How can an antibody cover greasy side chains without stranding the charges beside them? That is the problem on this NIPSNAP domain-containing protein from Bacillales, whose helices and strands mix hydrophobic residues with acids and bases.

The target: MIYRRKMYRVSPRIIDDFNLHFNQTLLPTQLKYGSRLVGRWMTTHADGEVEVFAIWEYDSFEEYERIEANVRGDEAHVKRVQDWYGKWGGRENLKEHFYHIDQDFIDTTVT

The starting antibody Fv: VH: QVQLVQSGAEVKKPGASVKVSCKASGYTFTTRFINWMRQAPGQGLEWMGWIYPNSDYKTYADKFQGRVTFTLDTSISTAYMELSRLRSDDTAVYYCARYRVRTISASAYWGQGTLVTVSS VL: DVVMTQSPLSLPVTLGQPASISCRSSQSQYDDYLGGGIHWYLQKPGQSPQLLIYLDFFQASGVPDRFSGSGSGTDFTLKISRVEAEDVGVYYCMQGLVPPLTFGQGTKLEIK

Computed backbone of the complex, before any changes:
Amino acid sequence: MIYRRKMYRVSPRIIDDFNLHFNQTLLPTQLKYGSRLVGRWMTTHADGEVEVFAIWEYDSFEEYERIEANVRGDEAHVKRVQDWYGKWGGRENLKEHFYHIDQDFIDTTVT
Amino acid sequence: QVQLVQSGAEVKKPGASVKVSCKASGYTFTTRFINWMRQAPGQGLEWMGWIYPNSDYKTYADKFQGRVTFTLDTSISTAYMELSRLRSDDTAVYYCARYRVRTISASAYWGQGTLVTVSS
Amino acid sequence: DVVMTQSPLSLPVTLGQPASISCRSSQSQYDDYLGGGIHWYLQKPGQSPQLLIYLDFFQASGVPDRFSGSGSGTDFTLKISRVEAEDVGVYYCMQGLVPPLTFGQGTKLEIK
């Protein structure tokens, strides 16, 4: 059992549409190929920047790699993501709303 | 401060093996992938594979499959790369590197490199 | 394997002038969440590589603002707005989305 943490720091202007995009586009494709979401959370900092993070659970690193390869190979999914970039004026313009993007693998402390 | 300190230079004959060590400090050794790369003289960088110390999960690049082995000694926070059946074109500087925290494919902390010379 | 092709391979630049290095991938560097799989490294003479730019756009810690990354799909660019003497070395792009991880051939930047 492995756990992947994904974290974002984003502008308040994009957060509602980013969460909609996640729920309508990103999450369904991840679930289709076997990813399991532990949860996805957000908090707003004093400066108005929004922190978003998610924890995903996988049986193994091999399974994680297979799922990610399948997601990247899903042409209809890739097109929906590219259309979302286009809604925000392309990747260059979208970058102004995504201040930080991170991921790592983390360990459970619960036995 | 994250540091990766590698073993010293080695001279080997064709057909021998070499084992390069990479001692980590300044972070929890078991929680981060260790990458291995090499660079032949005057050439570019080449990825050899990676290992996740906590689960002993490994991936070897296809061209090294069957000749390379990654091992660990977690008690001394040390990773090892062993390359067997050495050829003259294995002459290179070998690097260990740890990815950036939160970007698992972008190695940000590199060892100083280990020159391995294979000559008859 | 994803092939990364850099251009130019040799880049002589006048001190204080801008520089630009191109990197092309044999497969689209798609990413779900913005930020692709292209990373940029500098290897200064006699040193290990150092990370400059990660996920196409983002500066690594301690990297000067004169370094920037851009691009999409298969075409990516590293820009240096004003070259300084300490920028001399070999620049590599690398794709990190699909194992095996693969590097471009390198671009040697020199001061004319």
């Amino acid at each position: 059992m492995i756990y992947r943490r994904k974290m974002y720091r984003v502008s308040p202007r994009i957060i509602d549409d980013f969460n909609l995009h996640f729920n309508q586009t990103l999450l369904p494709t991840q679930l289709k190929y076997g990813s399991r979401l532990v949860g996805r959370w957000m908090t707003t900092h004093a400066d108005g920047e929004v922190e978003v993070f998610a924890i995903w659970e996988y049986d193994s690193f091999e399974e994680y790699e297979r799922i990610e390869a399948n997601v990247r190979g899903d042409e209809a999914h890739v097109k929906r993501v590219q259309d979302w970039y286009g809604k925000w004026g392309g990747r260059e313009n979208l970058k102004e709303h995504f201040y930080h993007i991170d991921q790592d693998f983390i360990d459970t402390t619960v036995t | 401060q994250v540091q990766l300190v590698q073993s010293g230079a080695e001279v080997k004959k064709p057909g021998a093996s070499v084992k390069v060590s990479c001692k980590a400090s300044g972070y929890t050794f078991t929680t981060r992938f260790i990458n291995w790369m090499r660079q032949a003289p005057g050439q570019g960088l080449e990825w050899m594979g990676w290992i996740y110390p906590n689960s002993d999960y490994k991936t070897y690049a296809d061209k090294f499959q069957g000749r390379v082995t990654f091992t660990l000694d977690t008690s001394i926070s040390t990773a090892y790369m062993e390359l067997s059946r050495l050829r003259s074109d294995d002459t290179a500087v070998y690097y260990c590197a740890r990815y950036r925290v939160r970007t698992i494919s972008a190695s940000a902390y590199w060892g100083q490199g280990t020159l391995v010379t294979v000559s008859s | 394997d994803v092939v990364m092709t850099q251009s130019p391979l040799s880049l002589p630049v006048t001190l204080g002038q801008p520089a630009s290095i191109s990197c092309r991938s044999s497969q689209s560097q798609y990413d779900d969440y913005l930020g692709g799989g292209i990373h940029w490294y500098l290897q200064k003479p006699g040193q290990s590589p150092q990370l400059l730019i990660y996920l196409d756009f983002f500066q690594a810690s301690g990297v000067p603002d004169r370094f920037s990354g851009s691009g999409s799909g298969t075409d990516f660019t590293l820009k240096i707005s004003r070259v300084e003497a300490e920028d001399v070395g070999v620049y590599y792009c690398m794709q990190g989305l699909v194992p095996p991880l693969t590097f471009g051939q390198g671009t040697k930047l020199e001061i004319k």

Every structure here is computed, and every effect on binding is a model's judgement of the interface, not a measurement. Antibody residues carry VH or VL and are numbered sequentially along each chain; the rest belong to the target. Each step is compared with the parent sequence, the best so far, and only a better-ranked design succeeds it.

## VL 97 and 99

What comes of valine in place of VL Leu97 and leucine in place of VL Pro99? The ranking hardly moves. Where leucine grazed Arg72, VL Val97 packs against it and adds a backbone hydrogen bond, to no evident benefit. VL 99 still only brushes Glu65.

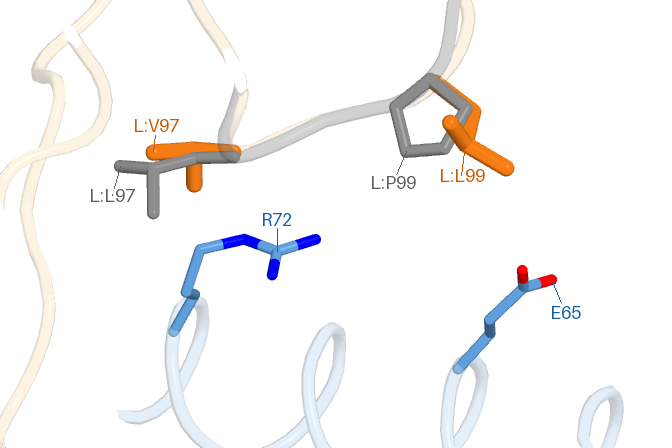
VL Leu97 and Pro99 (old, gray) become valine and leucine (new, orange) beside Glu65 and Arg72 (target, blue). Dashes in these pictures mark polar contacts in a single prediction; the text counts only contacts that most of the models share.

## VH 106 and VL 30

What about asparagine in place of VH Ala106 and phenylalanine in place of VL Tyr30? This ranks better and becomes the parent sequence. The ring, now without its hydroxyl, leaves Arg72 but keeps Val78 and Val81, plausibly suiting these nonpolar neighbours. VH 106 makes no lasting contact either way, and backbone bonds to Gln103 are lost, so the contacts explain the gain poorly.

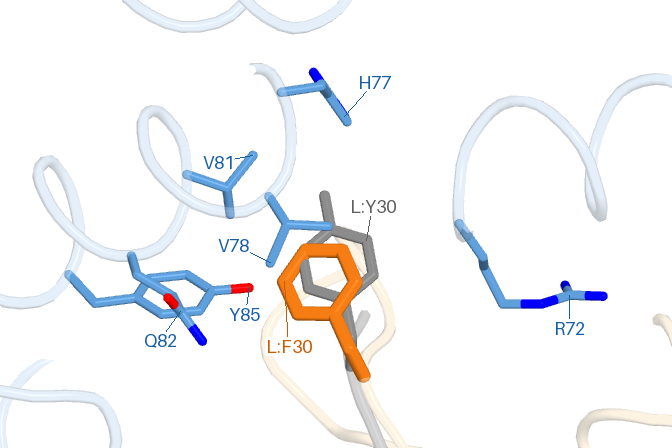
Phenylalanine replaces VL Tyr30 near Arg72, Val78 and Val81.

## VH 55 and VL 33

Does tryptophan in place of VH Ser55 help, with aspartate in place of VL Tyr33? Predicted binding stays level. Serine skimmed Phe61; tryptophan covers it, Ile2 and Phe105. Aspartate trades tyrosine's hydrogen bond to Arg4 for one to Tyr8 and a salt bridge with Lys6. VH Tyr52 loses Phe61, perhaps offsetting these gains.

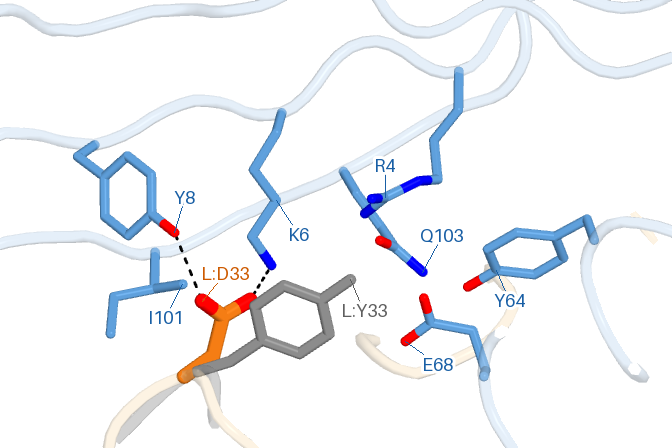
Aspartate replaces VL Tyr33 near Arg4, Lys6 and Tyr8.

## VH 58 and 102, VL 31

What follows from methionine in place of VH Lys58, phenylalanine in place of VH Arg102 and threonine in place of VL Asp31? The trio is predicted to strengthen binding and is carried forward. VH 102 gives up its Glu65 salt bridge and Gln103 backbone bond to lie against Tyr64 and Phe105. VH 58 stays clear of the target, and VL 31 keeps its backbone bond to Tyr85. Aromatic packing may help, but no replacement is tested alone.

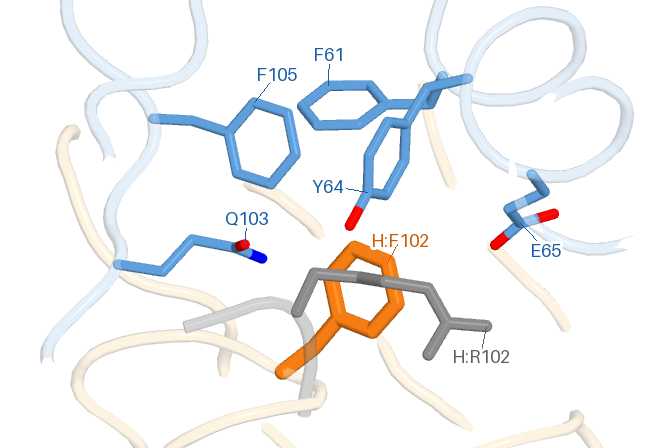
Phenylalanine replaces VH Arg102 near Tyr64, Glu65 and Phe105.

## VL 31 and 98

Is there room for tyrosine in place of both VL Thr31 and VL Val98? The design ranks worse. The Tyr85 backbone bond survives, and VL Tyr98 hydrogen-bonds to Arg72, which valine scarcely reached. However, VL Asp32 now approaches Glu68, and the two acids may repel.

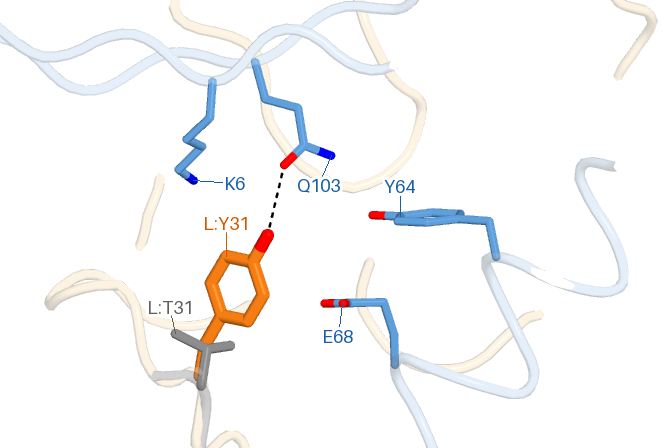
Tyrosine replaces VL Thr31 near Lys6, Tyr64 and Glu68.

## VH 55 and VL 56

How do glycine in place of VH Ser55 and glutamate in place of VL Asp56 fare? This design is predicted to bind better and becomes the parent sequence. Glycine drops a faint contact with Phe61, while the longer acid keeps the Arg91 salt bridge. VL Phe30 gains Tyr85, VL Leu34 gains Lys95, and VL Phe58 exchanges Lys95 for Phe98, suggesting that the loops settle more snugly.

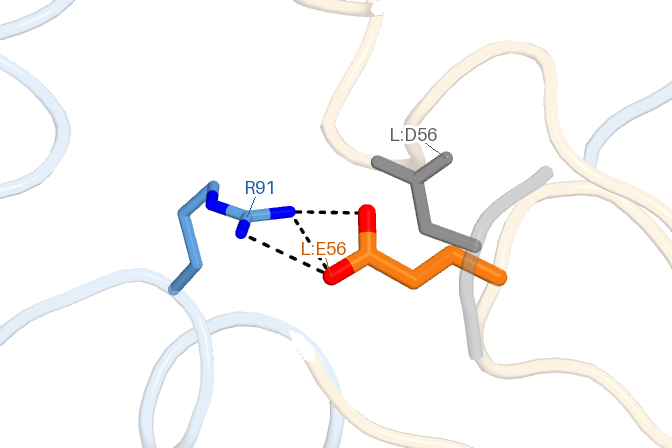
Glutamate replaces VL Asp56 beside Arg91.

## VH 54 and VL 97

And histidine in place of VH Asn54, with valine in place of VL Leu97? Together they are predicted to weaken binding. Histidine turns a glancing contact with Asp107 into a hydrogen bond, and valine rests on Arg72 as leucine did. The cost may lie elsewhere: VL Phe30 loses Gln82 and Tyr85, and VL Leu34 loses Ile101.

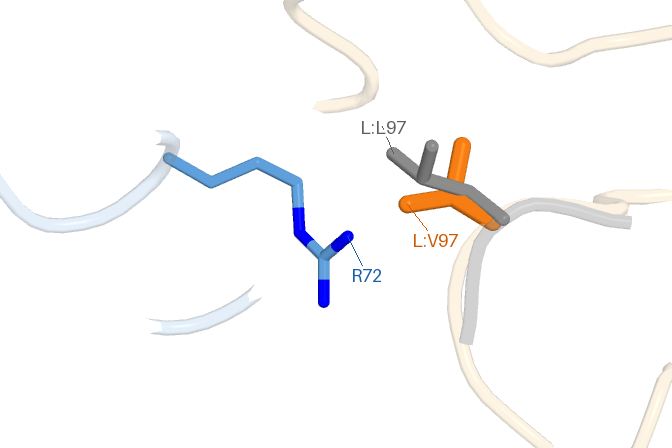
Valine replaces VL Leu97 beside Arg72.

## VL 33 and 98

What does aspartate in place of VL Tyr33 do alongside threonine in place of VL Val98? The ranking is essentially unchanged. Ring packing on Lys6 and Tyr8 becomes a salt bridge and a hydrogen bond, apparently an even trade. Threonine, like valine, only grazes Arg72.

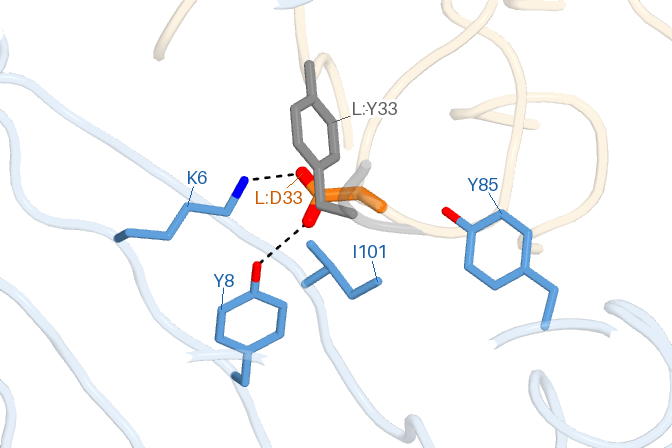
Aspartate replaces VL Tyr33 near Lys6, Tyr8 and Ile101.

## VH 57, VL 34 and 99

What happens with tryptophan in place of VH Tyr57, tyrosine in place of VL Leu34 and aspartate in place of VL Pro99? The result ranks worse. VL Tyr34 keeps leucine's packing partners, but tryptophan, while gaining Ile2, loses Glu62 and the Glu65 hydrogen bond. Where proline made no steady contact, aspartate brings a probably unwelcome negative charge near Glu65.

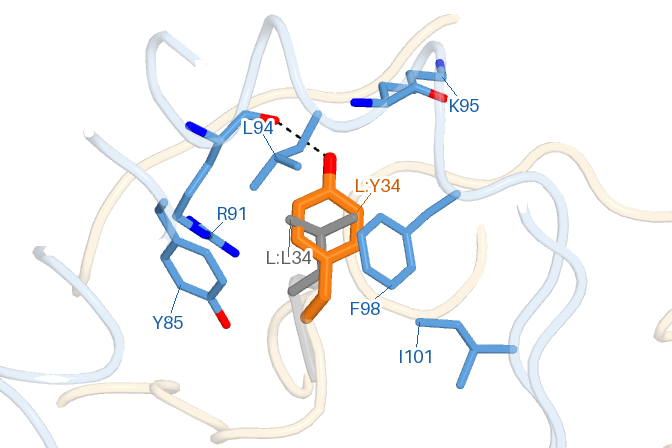
Tyrosine replaces VL Leu34 among Tyr85, Leu94, Phe98 and Ile101.

## VH 102 and 104

Is anything gained by tyrosine in place of both VH Phe102 and VH Ile104? Predicted binding is much the same. VH 102, scarcely engaged in the current parent sequence, now hydrogen-bonds to Glu65. VH 104 extends beyond Asp102 to bond with Lys6 and Gln103. These bonds may merely repay the cost of stripping water from polar groups.

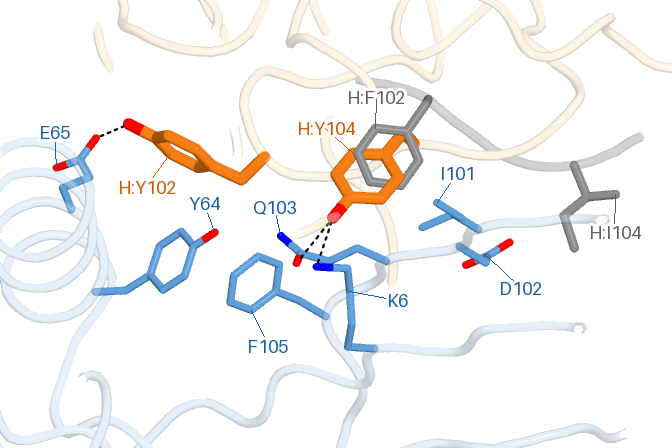
Tyrosines replace VH Phe102 and VH Ile104 near Lys6, Glu65 and Gln103, with the old binder laid onto the new pose.

## VL 31 and 58

How does the site take phenylalanine in place of VL Thr31 and tryptophan in place of VL Phe58? The design is predicted to bind far worse. Tryptophan keeps Ile101 and swaps packing on Phe98 for a bond to its backbone. VL 31 loses its Tyr85 bond, and VL Asp32 loses Val81 and its His77 bond. Both aromatics tried at VL 31 accompany a decline, so bulk there may disturb the loop.

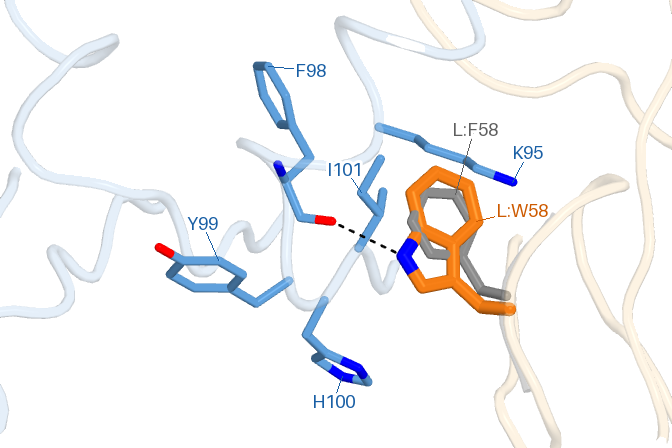
Tryptophan replaces VL Phe58 near Lys95, Phe98 and Ile101.

## VH 102, VL 30 and 32

What of histidine in place of VH Phe102, leucine in place of VL Phe30 and tyrosine in place of VL Asp32? This step ranks far worse. VH 102 remains marginal. Leucine abandons Val78, Val81, Gln82 and Tyr85 for Arg91, while tyrosine leaves Leu26 and bonds to Glu68 instead of His77. The loop seems to shift out of its seat.

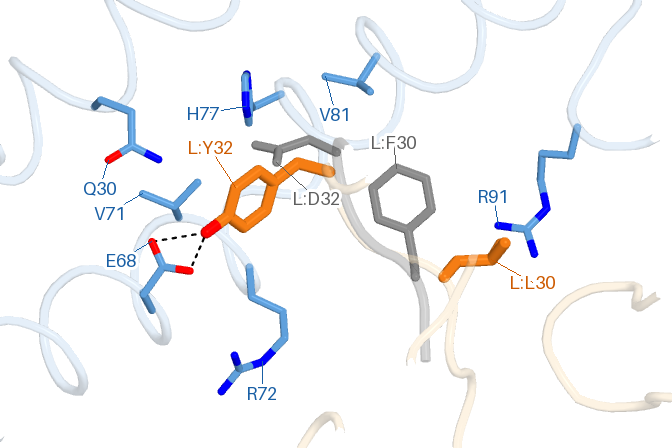
Leucine replaces VL Phe30 and tyrosine VL Asp32, near Glu68, His77 and Arg91.

## VH 57 and VL 55

Where does aspartate in place of VH Tyr57 lead, with isoleucine in place of VL Leu55? Binding is predicted to weaken. Isoleucine preserves the Ile101 contact, but aspartate hardly reaches Phe61. Losing tyrosine's packing on Phe61 and Glu62, and its Glu65 bond, is the likelier cause.

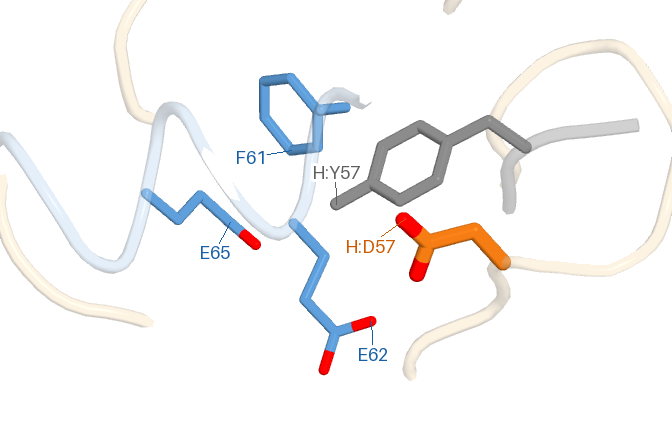
Aspartate replaces VH Tyr57 near Phe61, Glu62 and Glu65.

## VL 30 and 32

Do arginine in place of VL Phe30 and tryptophan in place of VL Asp32 suit the helices? The pair ranks far worse. Arginine only brushes Arg72 and Gln82, forfeiting the ring's nonpolar patch. Tryptophan meets Val71 instead of Leu26, His77 and Val81, probably a poor exchange.

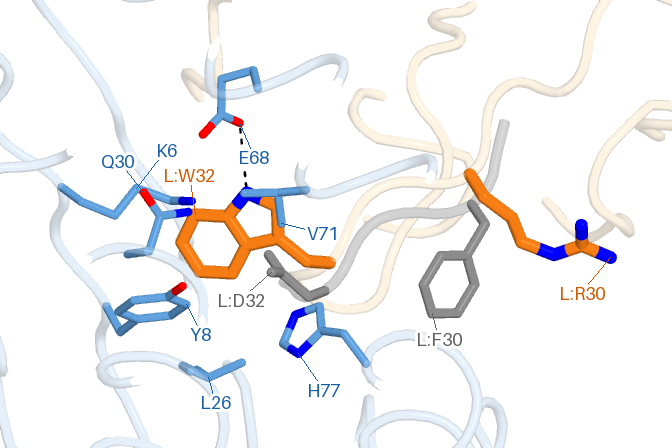
Arginine replaces VL Phe30 and tryptophan VL Asp32, with Leu26, Val71 and His77 shown.

## VL 34 and 35

What results from tryptophan in place of VL Leu34 and aspartate in place of VL Gly35? They are predicted to weaken binding sharply. Despite its size, tryptophan loses leucine's packing on Tyr85 and Lys95 and its backbone bond to Arg91. Aspartate, like glycine, makes little contact, but may restrict the loop's shape.

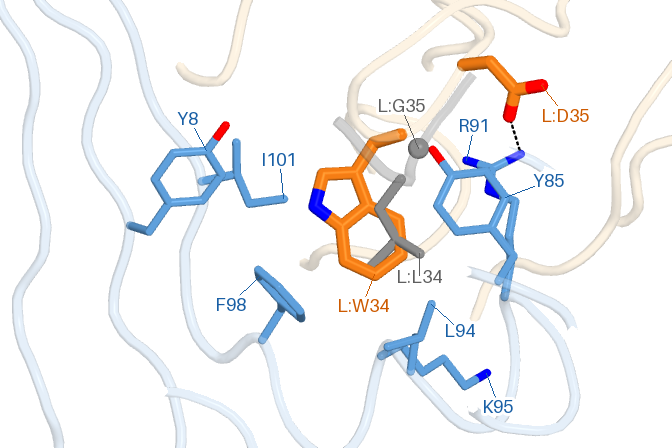
Tryptophan replaces VL Leu34 and aspartate VL Gly35, near Tyr85, Arg91 and Lys95.

## VH 54 and VL 57

How about lysine in place of VH Asn54 and asparagine in place of VL Phe57? The variant is predicted to bind far worse. Lysine turns a faint Asp107 contact into a salt bridge, while VL 57 keeps Lys95 but loses Arg91. VL Phe30 and VL Leu34 also shed contacts, and the lost packing may outweigh the new charge pair.

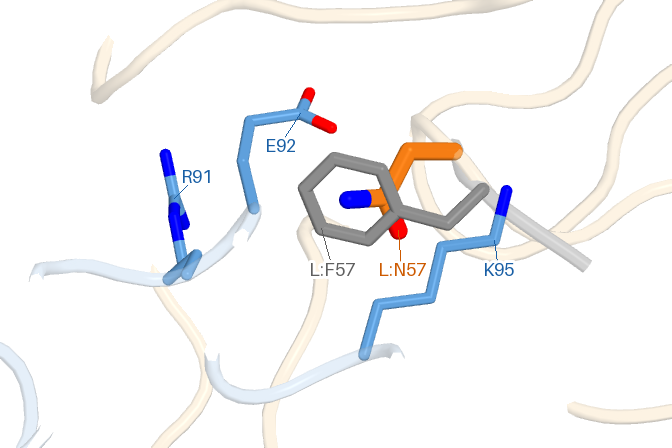
Asparagine replaces VL Phe57 near Arg91 and Lys95.

## VH 57 and 103, VL 54

What do tryptophan in place of VH Tyr57, proline in place of VH Thr103 and glutamate in place of framework VL Tyr54 bring? The combination ranks worse. Tryptophan holds Phe61 and Glu62 but lacks the Glu65 bond. Proline gains only glancing contacts, and glutamate loses tyrosine's light touch on His100 and Ile101. VL Leu34 and VL Leu55 both leave Ile101, which may contribute.

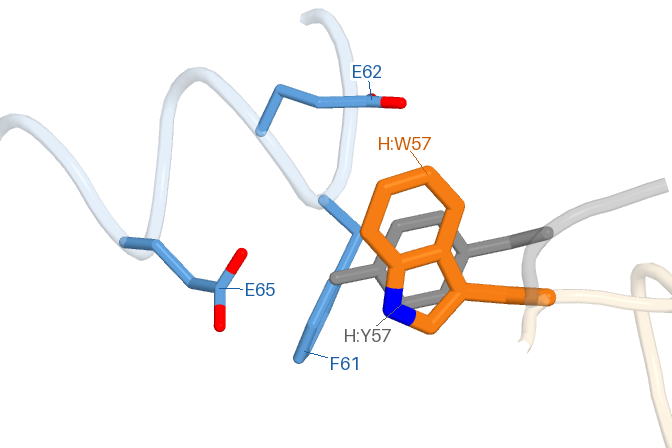
Tryptophan replaces VH Tyr57 near Phe61, Glu62 and Glu65.

## What the target wants

The best design comes from the sixth step and ranks far better than the start, with a confidently predicted interface. It carries VH Gly55, Met58, Phe102 and Asn106, and VL Phe30, Thr31 and Glu56.

Its sequence: VH: QVQLVQSGAEVKKPGASVKVSCKASGYTFTTRFINWMRQAPGQGLEWMGWIYPNGDYMTYADKFQGRVTFTLDTSISTAYMELSRLRSDDTAVYYCARYRVFTISNSAYWGQGTLVTVSS VL: DVVMTQSPLSLPVTLGQPASISCRSSQSQFTDYLGGGIHWYLQKPGQSPQLLIYLEFFQASGVPDRFSGSGSGTDFTLKISRVEAEDVGVYYCMQGLVPPLTFGQGTKLEIK

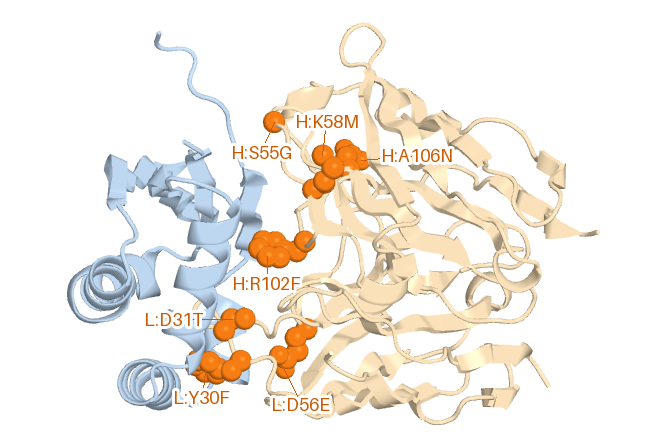
The final complex shows the target in pale blue, the binder in pale orange and the changed side chains as orange spheres.

Since replacements come in groups, each position's preference is an inference. The predictions favor a closely fitted first VL loop: VL Phe30 on Val78, Val81 and Tyr85, compact VL Thr31, VL Asp32 bonded to His77, and aliphatic VL Leu34 among Leu94, Phe98 and Ile101. Nearby, they favor VL Glu56 pairing with Arg91 and phenylalanines at VL 57 and 58. VH Phe33, Tyr52 and Tyr57 gather around the target's Phe61, the last supplying both a ring and a hydrogen bond to Glu65.

VL 33 appears to accept tyrosine or aspartate, and VH 102 and 104 tolerate tyrosine. The predictions disfavor large rings at VL 31, 32 and 34, removing the rings at VL 30, VL 57 or VH 57, and bringing acids near Glu65 or Glu68. An added polar bond does not seem to repay lost packing.